# Editing an antibody Fv against a Rathayibacter DUF559 protein

The target is a DUF559 domain-containing protein from Rathayibacter, and the sequence used here may be just one domain of it.

Target sequence: MRVALVLAGVSGIEANVEIFHAGAFLGRVDLCIPSVRVIVEYHGDYHRVERDRWRRDRARIGRLRAAGYVVIELTGDDLADLPSVVAQVHAAIRR

The binder is an antibody Fv, numbered sequentially along each chain.

Starting design: VH: EVQLQQSGPELVKPGASVKVSCKASGYTFTDSSIYWVKQSHGKSLEWIGYIFPYDGETSYNQKFKGKATLTVDKSSSTAFMHLNSLTSEDSAVYYCARAYNTGSGAFDYWGQGTSVTVSS VL: DIVLTQSPASLAVSLGQRATISCKASQSLEDEDRQLLNWYQQKPGQPPKLLIYAASKRASAIPARFSGSGSGTDFTLNIHPVQEEDAATYYCQQVKEYGTTFGGGTKLEIK

Modelled complex:
Amino acid sequence: MRVALVLAGVSGIEANVEIFHAGAFLGRVDLCIPSVRVIVEYHGDYHRVERDRWRRDRARIGRLRAAGYVVIELTGDDLADLPSVVAQVHAAIRR
Amino acid sequence: EVQLQQSGPELVKPGASVKVSCKASGYTFTDSSIYWVKQSHGKSLEWIGYIFPYDGETSYNQKFKGKATLTVDKSSSTAFMHLNSLTSEDSAVYYCARAYNTGSGAFDYWGQGTSVTVSS
Amino acid sequence: DIVLTQSPASLAVSLGQRATISCKASQSLEDEDRQLLNWYQQKPGQPPKLLIYAASKRASAIPARFSGSGSGTDFTLNIHPVQEEDAATYYCQQVKEYGTTFGGGTKLEIK
Repeated sequence: MRVALVLAGVSGIEANVEIFHAGAFLGRVDLCIPSVRVIVEYHGDYHRVERDRWRRDRARIGRLRAAGYVVIELTGDDLADLPSVVAQVHAAIRR
Repeated sequence: EVQLQQSGPELVKPGASVKVSCKASGYTFTDSSIYWVKQSHGKSLEWIGYIFPYDGETSYNQKFKGKATLTVDKSSSTAFMHLNSLTSEDSAVYYCARAYNTGSGAFDYWGQGTSVTVSS
Repeated sequence: DIVLTQSPASLAVSLGQRATISCKASQSLEDEDRQLLNWYQQKPGQPPKLLIYAASKRASAIPARFSGSGSGTDFTLNIHPVQEEDAATYYCQQVKEYGTTFGGGTKLEIK
């Protein structure tokens, strides 16, 4: 996925990074474009079967959105349509 | 190479206002946040607030809401802190500091500080 | 607010010896296996300077004689061997919760 975004001309992508806002840790994310506050998160199928992990992920994403981040959440089905993912990222950057 | 150059000392009377500047150089101004910190004489450091120069988003320590207002001028790569209705309790050294929104959350570069003295 | 309590308030250490500075948090600073504590050095008349982030990671160009350790609520900054230029006040900072806070400081003197 990161490679597809780079090939589509998306710059400033950081992988597996910790996000800080107003001196507080909000969480670690899969991909981030920090300068425009865009995050791309991939949720594997195992997250759907673990209740506590699901709740922590919802709370984390809620904090990120409250801090002004656009969080694009992807599953395995979304990876079969990379052009759609790229379009979502571009729309979020241009917002 | 990274530098945050703050404006000079201020001596003001109670009830006045002051605007402290923080000019950034040596990096892309819109890539990181600017934090403001107060240090009263002989005391520890207090976070005042932050501003993200890319979009002007601010967040304040509740203690300083209504006291401090943070702004930026992207064209001059300068952050500003306006303090209003000054009292003797506002006398302190004020710092600006840089932190990226990703990575460590640490303040890796600091301005030299601006002394504000409020006297009657 | 997370309260950070530093001890001692001041200490005097002979050149070449070890200085040990404590920072205790009112609640755990751990989140996602990261310790959300930083250390700064401030010399008289100067701004603070970042020494340690994530409790134990040295910032760029910081000498190996500075080391951080600890987890949860108990953190330590060690300086060994202490050099003349290490005379300063040291502050811890938490970055876990909104409204980042600093410890009260520990003044190190070289005797």

The site centers on the target's strands and connecting loop from Val17 to Arg28, with Glu14 and the stretch from Pro34 to Arg37 alongside. All structures and binding changes described here come from computation, with nothing measured. Each variant is compared with the parent sequence, meaning the best design so far. Binder residues carry a VH or VL label, and unlabeled residues belong to the target.

## VH Tyr35Trp and VL Tyr98Phe/Thr100Ile

These edits together give a predicted loss. VH Tyr35, in CDR-H1, hydrogen bonds to the backbone of target Ala22 and Gly23. Tryptophan still lies against both but makes neither bond. In CDR-L3, VL Phe98 gives up the tyrosine's contact with Ala22, while VL Ile100 stays against Gly23. The missing hydrogen bonds are a plausible cause, though the edits are not separated.

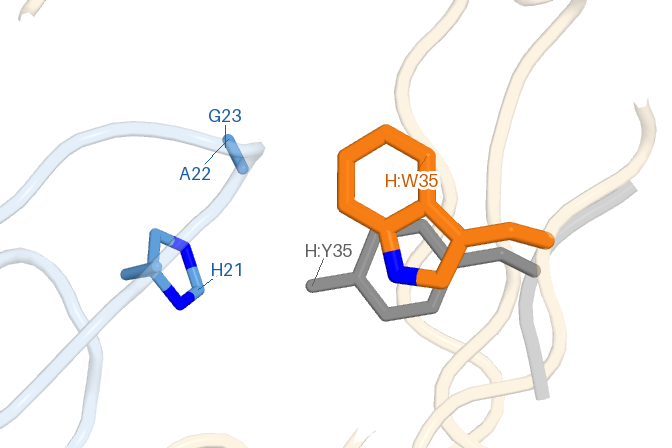
VH Tyr35Trp near target His21, Ala22 and Gly23, with the old side chain gray, the new one orange and target residues blue. Each close-up shows one of several predicted models, with close polar atoms joined by dashes; the description keeps to bonds found in a majority of the models.

## VH Tyr35His

On its own, this edit brings a predicted loss. Histidine loses the backbone hydrogen bonds and only grazes target Gly23. The shorter ring probably cannot reach as far as the tyrosine hydroxyl. With the tryptophan variant, this suggests that the loop wants a precisely placed donor as well as an aromatic surface.

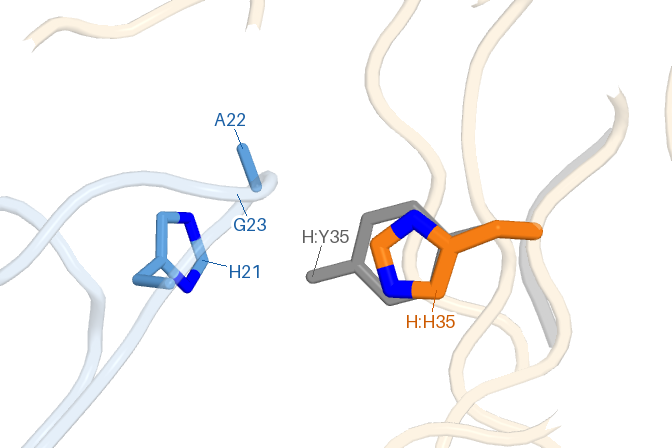
VH Tyr35His with target His21, Ala22 and Gly23.

## VH Tyr54Gln/Gly103Phe and VL Asp33Thr

The outcome is a large predicted loss. The variant cannot be placed reliably on the target, so its contacts are unknown. In the parent sequence, VH Tyr54 in CDR-H2 rests on Ser35 and Val36, VH Gly103 in CDR-H3 pairs with the backbone of Glu18, and VL Asp33 has no lasting contact. A phenyl ring might crowd the backbone pairing, but any of the edits could contribute.

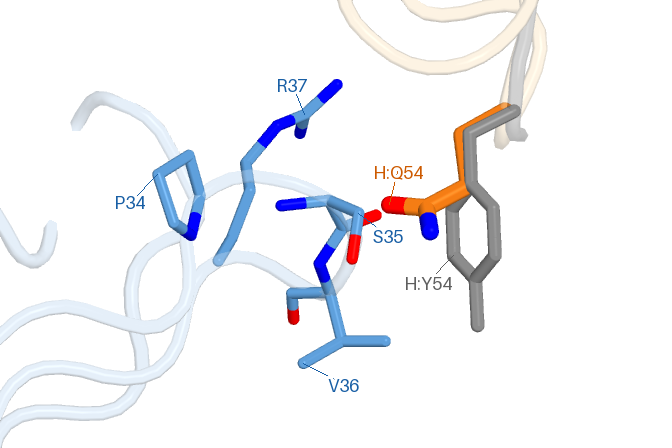
VH Tyr54Gln, overlaid on the parent's pose, with target Pro34, Ser35, Val36 and Arg37.

## VH Asp55Asn

Predicted binding is essentially unchanged. The CDR-H2 aspartate forms a salt bridge with target Arg37, which the neutral asparagine hardly reaches. VH Glu57 also pairs with that arginine and may make this charge dispensable. New contacts from CDR-L1 could compensate as well. The parent sequence keeps its aspartate.

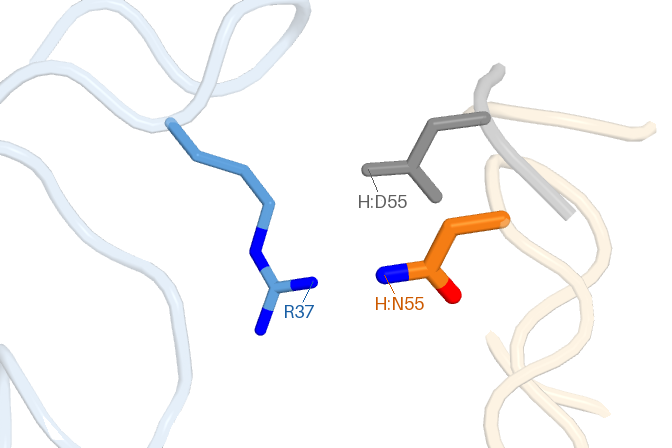
VH Asp55Asn beside target Arg37.

## VL Leu36Thr

This variant shows neither a predicted gain nor a loss. The CDR-L1 leucine touches target Phe20 and Phe25, whereas the smaller threonine reaches only Phe25. VL Arg34 now lies against both rings, perhaps making up for the lost nonpolar surface. The leucine stays.

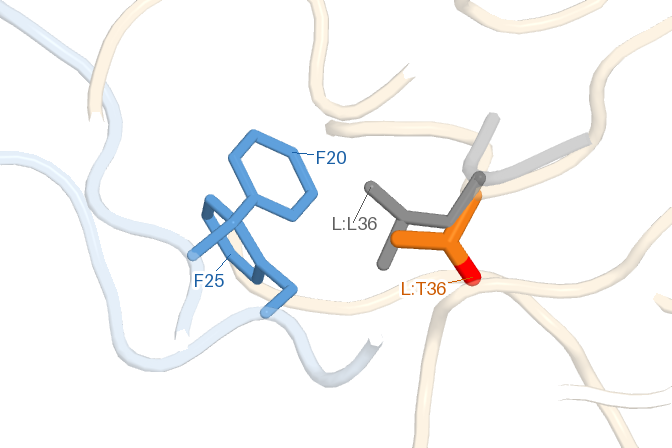
VL Leu36Thr with target Phe20 and Phe25.

## VH Asp55Trp/Asn101Tyr/Ser104Trp and VL Glu32Tyr

A large predicted loss follows from this set. No dependable binding mode emerges. In the parent sequence, VH Asn101 pairs with the backbone of target Phe20 and VH Ser104 sits at the edge of that residue. VH Asp55 meets Arg37, and VL Glu32 touches Phe25. The aromatic replacements may be too bulky, particularly where CDR-H3 runs close to the target strand.

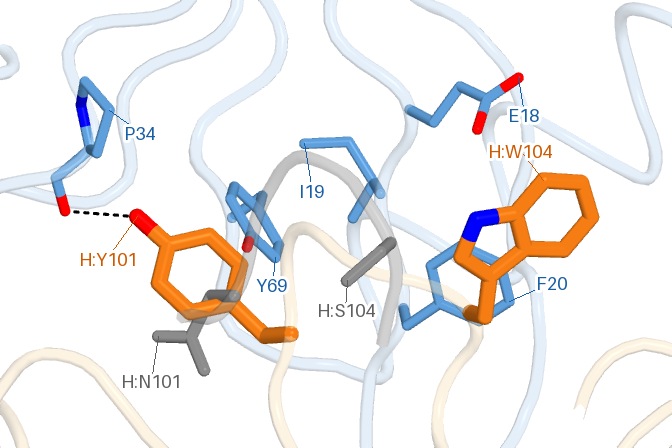
VH Asn101Tyr/Ser104Trp with target Glu18, Ile19, Phe20, Pro34 and Tyr69.

## VL Arg34Ile

This single edit yields a predicted gain and becomes the parent sequence. The CDR-L1 arginine forms a salt bridge with target Glu18 but also sits near the like-charged Arg28. Isoleucine gives up the bridge and lies against Glu18, Phe25 and Arg28. VL Glu32 now pairs with Arg28, and VH Glu57 hydrogen bonds to His21. Relief of repulsion and added nonpolar contact seem to outweigh the lost ion pair.

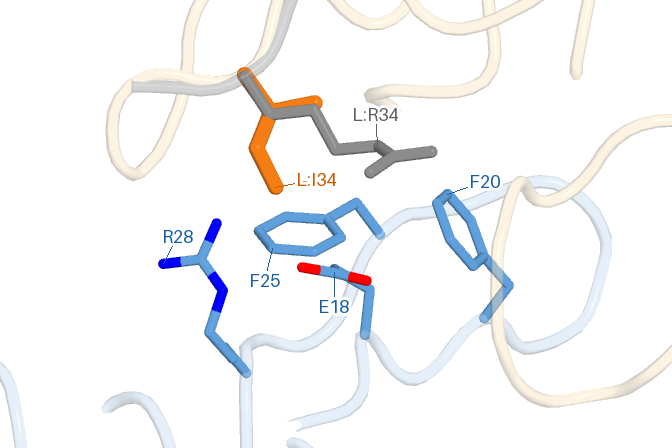
VL Arg34Ile among target Glu18, Phe20, Phe25 and Arg28.

## VH Ser32Phe/Glu57Asp and VL Asp31Ala/Lys96Leu

The combination produces a predicted gain, and all of its edits are carried forward. VH Asp57 keeps the salt bridge with target Arg37 and lies closer against it, but leaves His21. VL Ala31 still touches Phe25, VL Leu96 retains its backbone bond to Phe25, and VH Phe32 makes no persistent contact. Elsewhere, VH Tyr100 picks up Glu14 and Pro34. Removing charges near the Phe25 ring may help, but no edit can be credited individually.

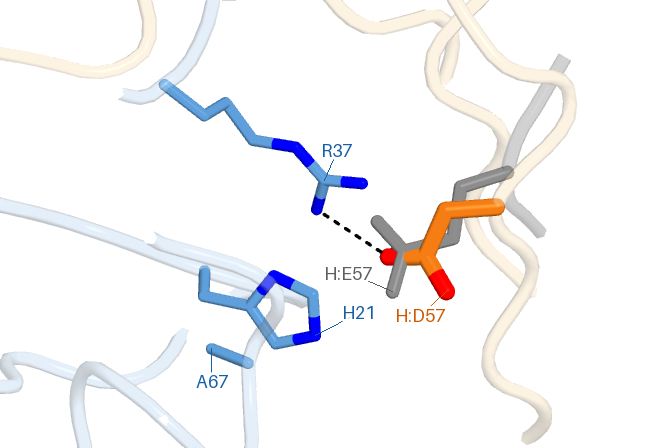
VH Glu57Asp with target His21, Arg37 and Ala67.

## VL Tyr98Ala

Here predicted binding holds level. The tyrosine's contact with target Ala22 disappears and nothing replaces it, so the ring appears to contribute little in this parent sequence. That also makes VL Tyr98Phe a less likely source of the first variant's loss. Tyrosine is retained.

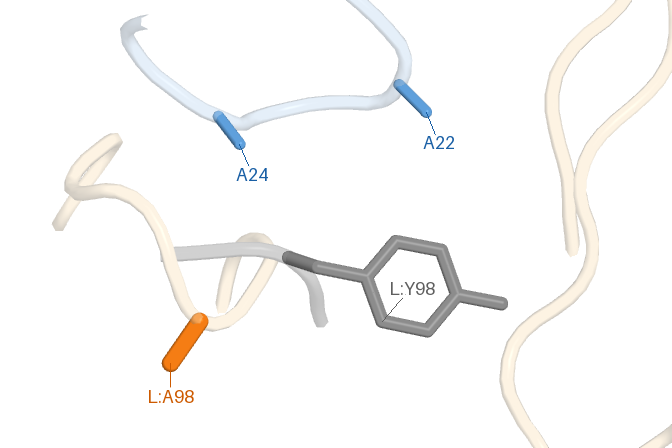
VL Tyr98Ala near target Ala22 and Ala24.

## VH Tyr35His/Tyr50Lys/Gly103Arg

These edits amount to a predicted loss. VH His35 again lacks the hydrogen bonds to the target loop. VH Lys50, in CDR-H2, abandons the tyrosine's contacts with His21 and Ala22 and brings a positive charge near Arg37. VH Arg103 keeps the backbone bond to Glu18 and adds a salt bridge with Glu14, so this position can hold a side chain in the model. The histidine is unfavorable alone, and the lysine probably adds repulsion.

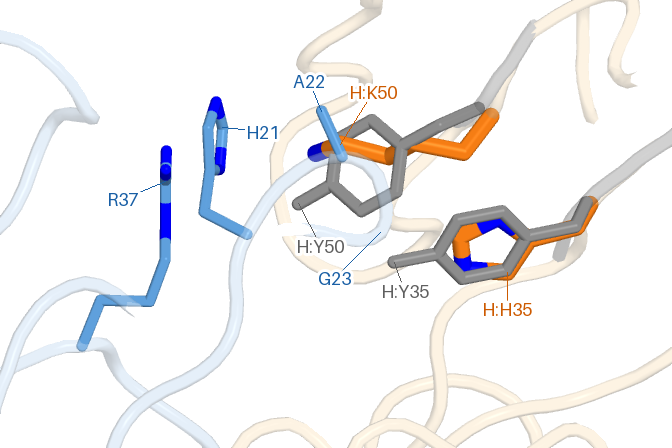
VH Tyr35His/Tyr50Lys with target His21, Ala22, Gly23 and Arg37.

## VH Thr30Val/Ser59Thr and VL Gly99Phe/Thr100His

The result is a predicted loss. VL His100 adds a hydrogen bond to the backbone of target Gly23, and VH Thr59 settles against Ala22. VH Val30 remains marginal at Ser35, while VL Phe99 loses the glycine's faint contact with Ala22. The contacts, mostly gained, do not explain the outcome.

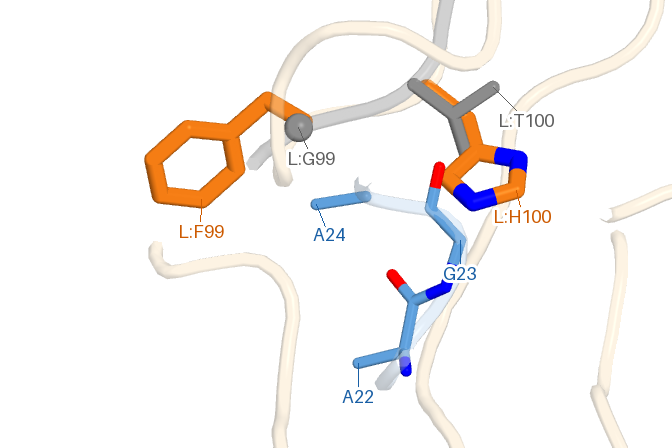
VL Gly99Phe/Thr100His with target Ala22, Gly23 and Ala24.

## VH Tyr54Gly/Asp55Asn and VL Glu97Lys

This variant suffers a large predicted loss. VH Gly54 loses the contact with target Val36, VH Asn55 drops its salt bridge with Arg37, and VH Asp57 no longer lies against that arginine. VL Lys97 only skims Gly23 and Ala24, as the glutamate does. Since VH Asp55Asn is neutral in an earlier parent sequence, the cause may be a looser CDR-H2, the charge reversal in CDR-L3, or the edits acting together.

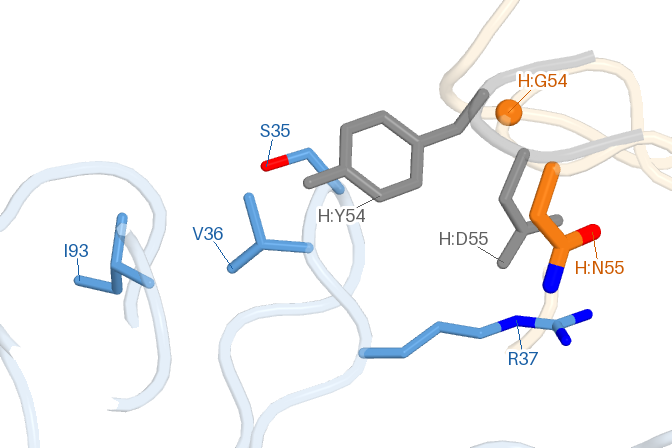
VH Tyr54Gly/Asp55Asn with target Ser35, Val36, Arg37 and Ile93.

## VH Asp57Asn

Making this edit alone causes a predicted loss. Asparagine still rests against target Arg37 but cannot form the salt bridge. Because the side chains are similar in shape, charge is the likely difference. The same exchange at VH 55 is tolerated earlier, suggesting that VH 57 is the more important acidic position.

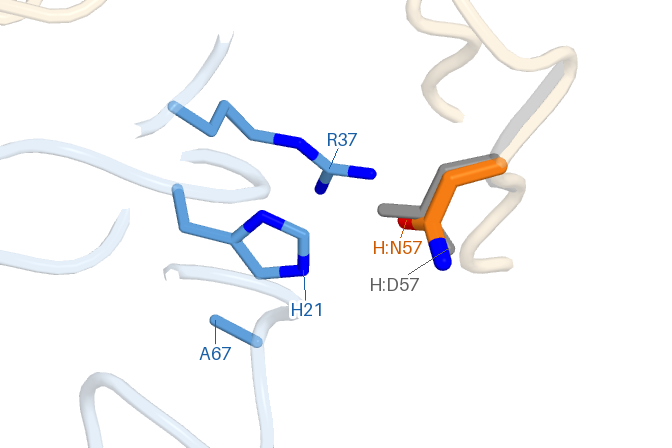
VH Asp57Asn with target His21, Arg37 and Ala67.

## VH Tyr50Glu/Asp57Ser/Ser104Val and VL Tyr98Glu

Together these give a large predicted loss. VH Glu50 hydrogen bonds to the backbone of target Ala22 but loses the tyrosine's hold on His21 and its ring contact with Ala22. VH Ser57 offers Arg37 only a hydrogen bond. VH Val104 stays peripheral to Phe20, and VL Glu98 just brushes Ala22 and Ala24. Losing the VH 57 charge probably contributes, and stripping aromatic cover from the target loop may compound it.

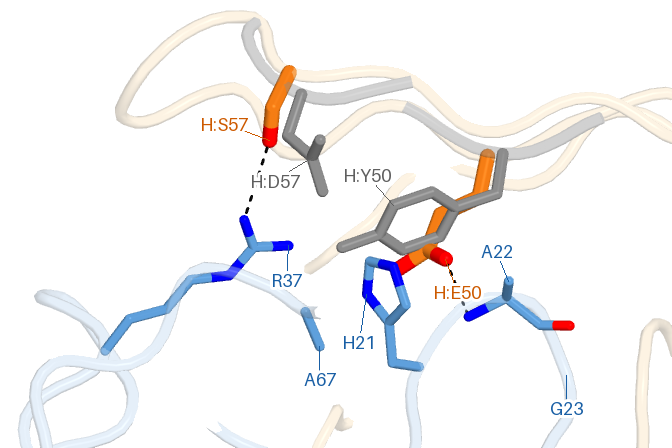
VH Tyr50Glu/Asp57Ser with target His21, Ala22, Gly23, Arg37 and Ala67.

## VH Tyr54Ala/Tyr100Lys and VL Gly99Pro

A predicted gain makes this variant the new parent sequence. In CDR-H3, VH Lys100 replaces the tyrosine's hydrogen bond to target Glu14 with a salt bridge, giving up contact with Pro34. VH Ala54 leaves Val36 and only grazes Ser35, so that ring is evidently not essential here. VL Pro99 makes no stable contact, but neighboring VL Tyr98 now hydrogen bonds to the side chain and backbone of His21. The new ion pair and a stiffer CDR-L3 are both plausible causes, and neither is tested alone.

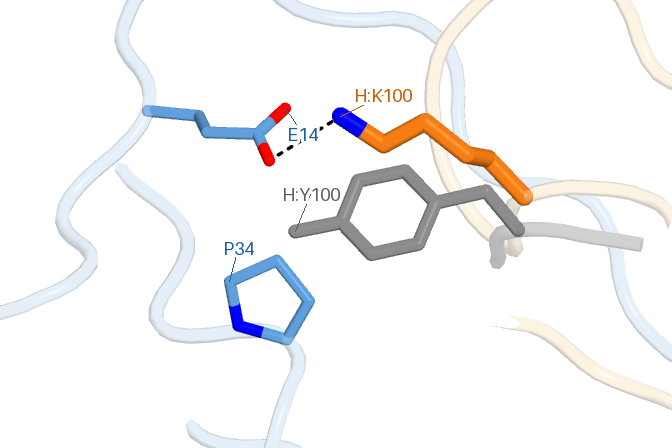
VH Tyr100Lys with target Glu14 and Pro34.

## VL Glu32Asp

There is no appreciable change in predicted binding. The CDR-L1 glutamate touches target Phe25 and Gly27 and hydrogen bonds with Arg28, while the shorter aspartate keeps only Phe25. Those extra contacts appear to be worth little. The glutamate remains.

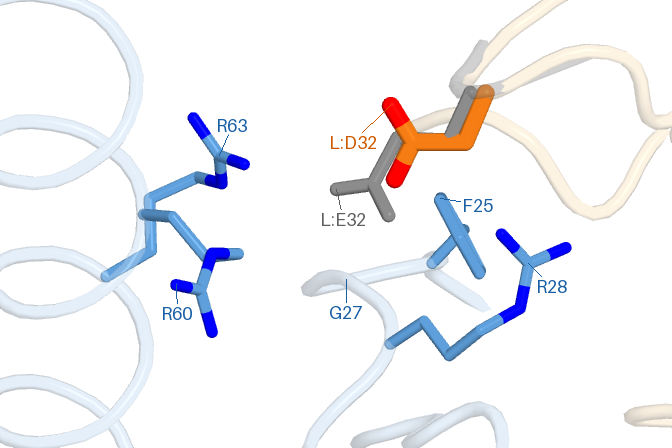
VL Glu32Asp with target Phe25, Gly27, Arg28, Arg60 and Arg63.

## The final design and what the target wants

The best design overall carries VH Ser32Phe/Tyr54Ala/Glu57Asp/Tyr100Lys and VL Asp31Ala/Arg34Ile/Lys96Leu/Gly99Pro. It shows a large predicted gain over the start, with a confidently modelled interface.

Final design: VH: EVQLQQSGPELVKPGASVKVSCKASGYTFTDFSIYWVKQSHGKSLEWIGYIFPADGDTSYNQKFKGKATLTVDKSSSTAFMHLNSLTSEDSAVYYCARAKNTGSGAFDYWGQGTSVTVSS VL: DIVLTQSPASLAVSLGQRATISCKASQSLEAEDIQLLNWYQQKPGQPPKLLIYAASKRASAIPARFSGSGSGTDFTLNIHPVQEEDAATYYCQQVLEYPTTFGGGTKLEIK

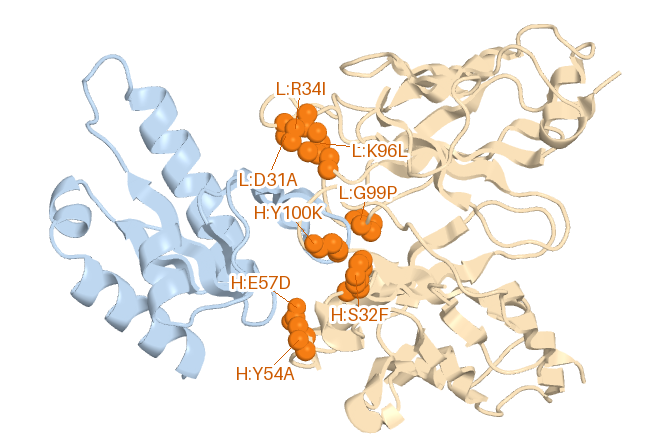
The whole final complex, with the target pale blue, the binder pale orange and side chains that differ from the start as orange spheres.

The predictions favor aromatic cover over the target's His21 to Gly23 loop, with tyrosine at VH 35 to bond to its backbone. VH Trp47 and VH Tyr50 complete that cover, although the latter is only changed in combination. Backbone pairing runs from VH 101 and VH 103 to Phe20 and Glu18, and from VL 95 and VL 96 to Phe25.

They also favor an acid at VH 57 for Arg37 and a nonpolar side chain at VL 34 beside Phe25. Lysine at VH 100 suits Glu14, though its support comes from a combined variant. VH 55 and VL 32, 36 and 98 each tolerate the single edit tried. What the predictions disfavor is shortening or enlarging VH Tyr35, neutralizing VH 57, placing positive charge near Arg28 or Arg37, and sets of edits that load CDR-H3 with bulky aromatics.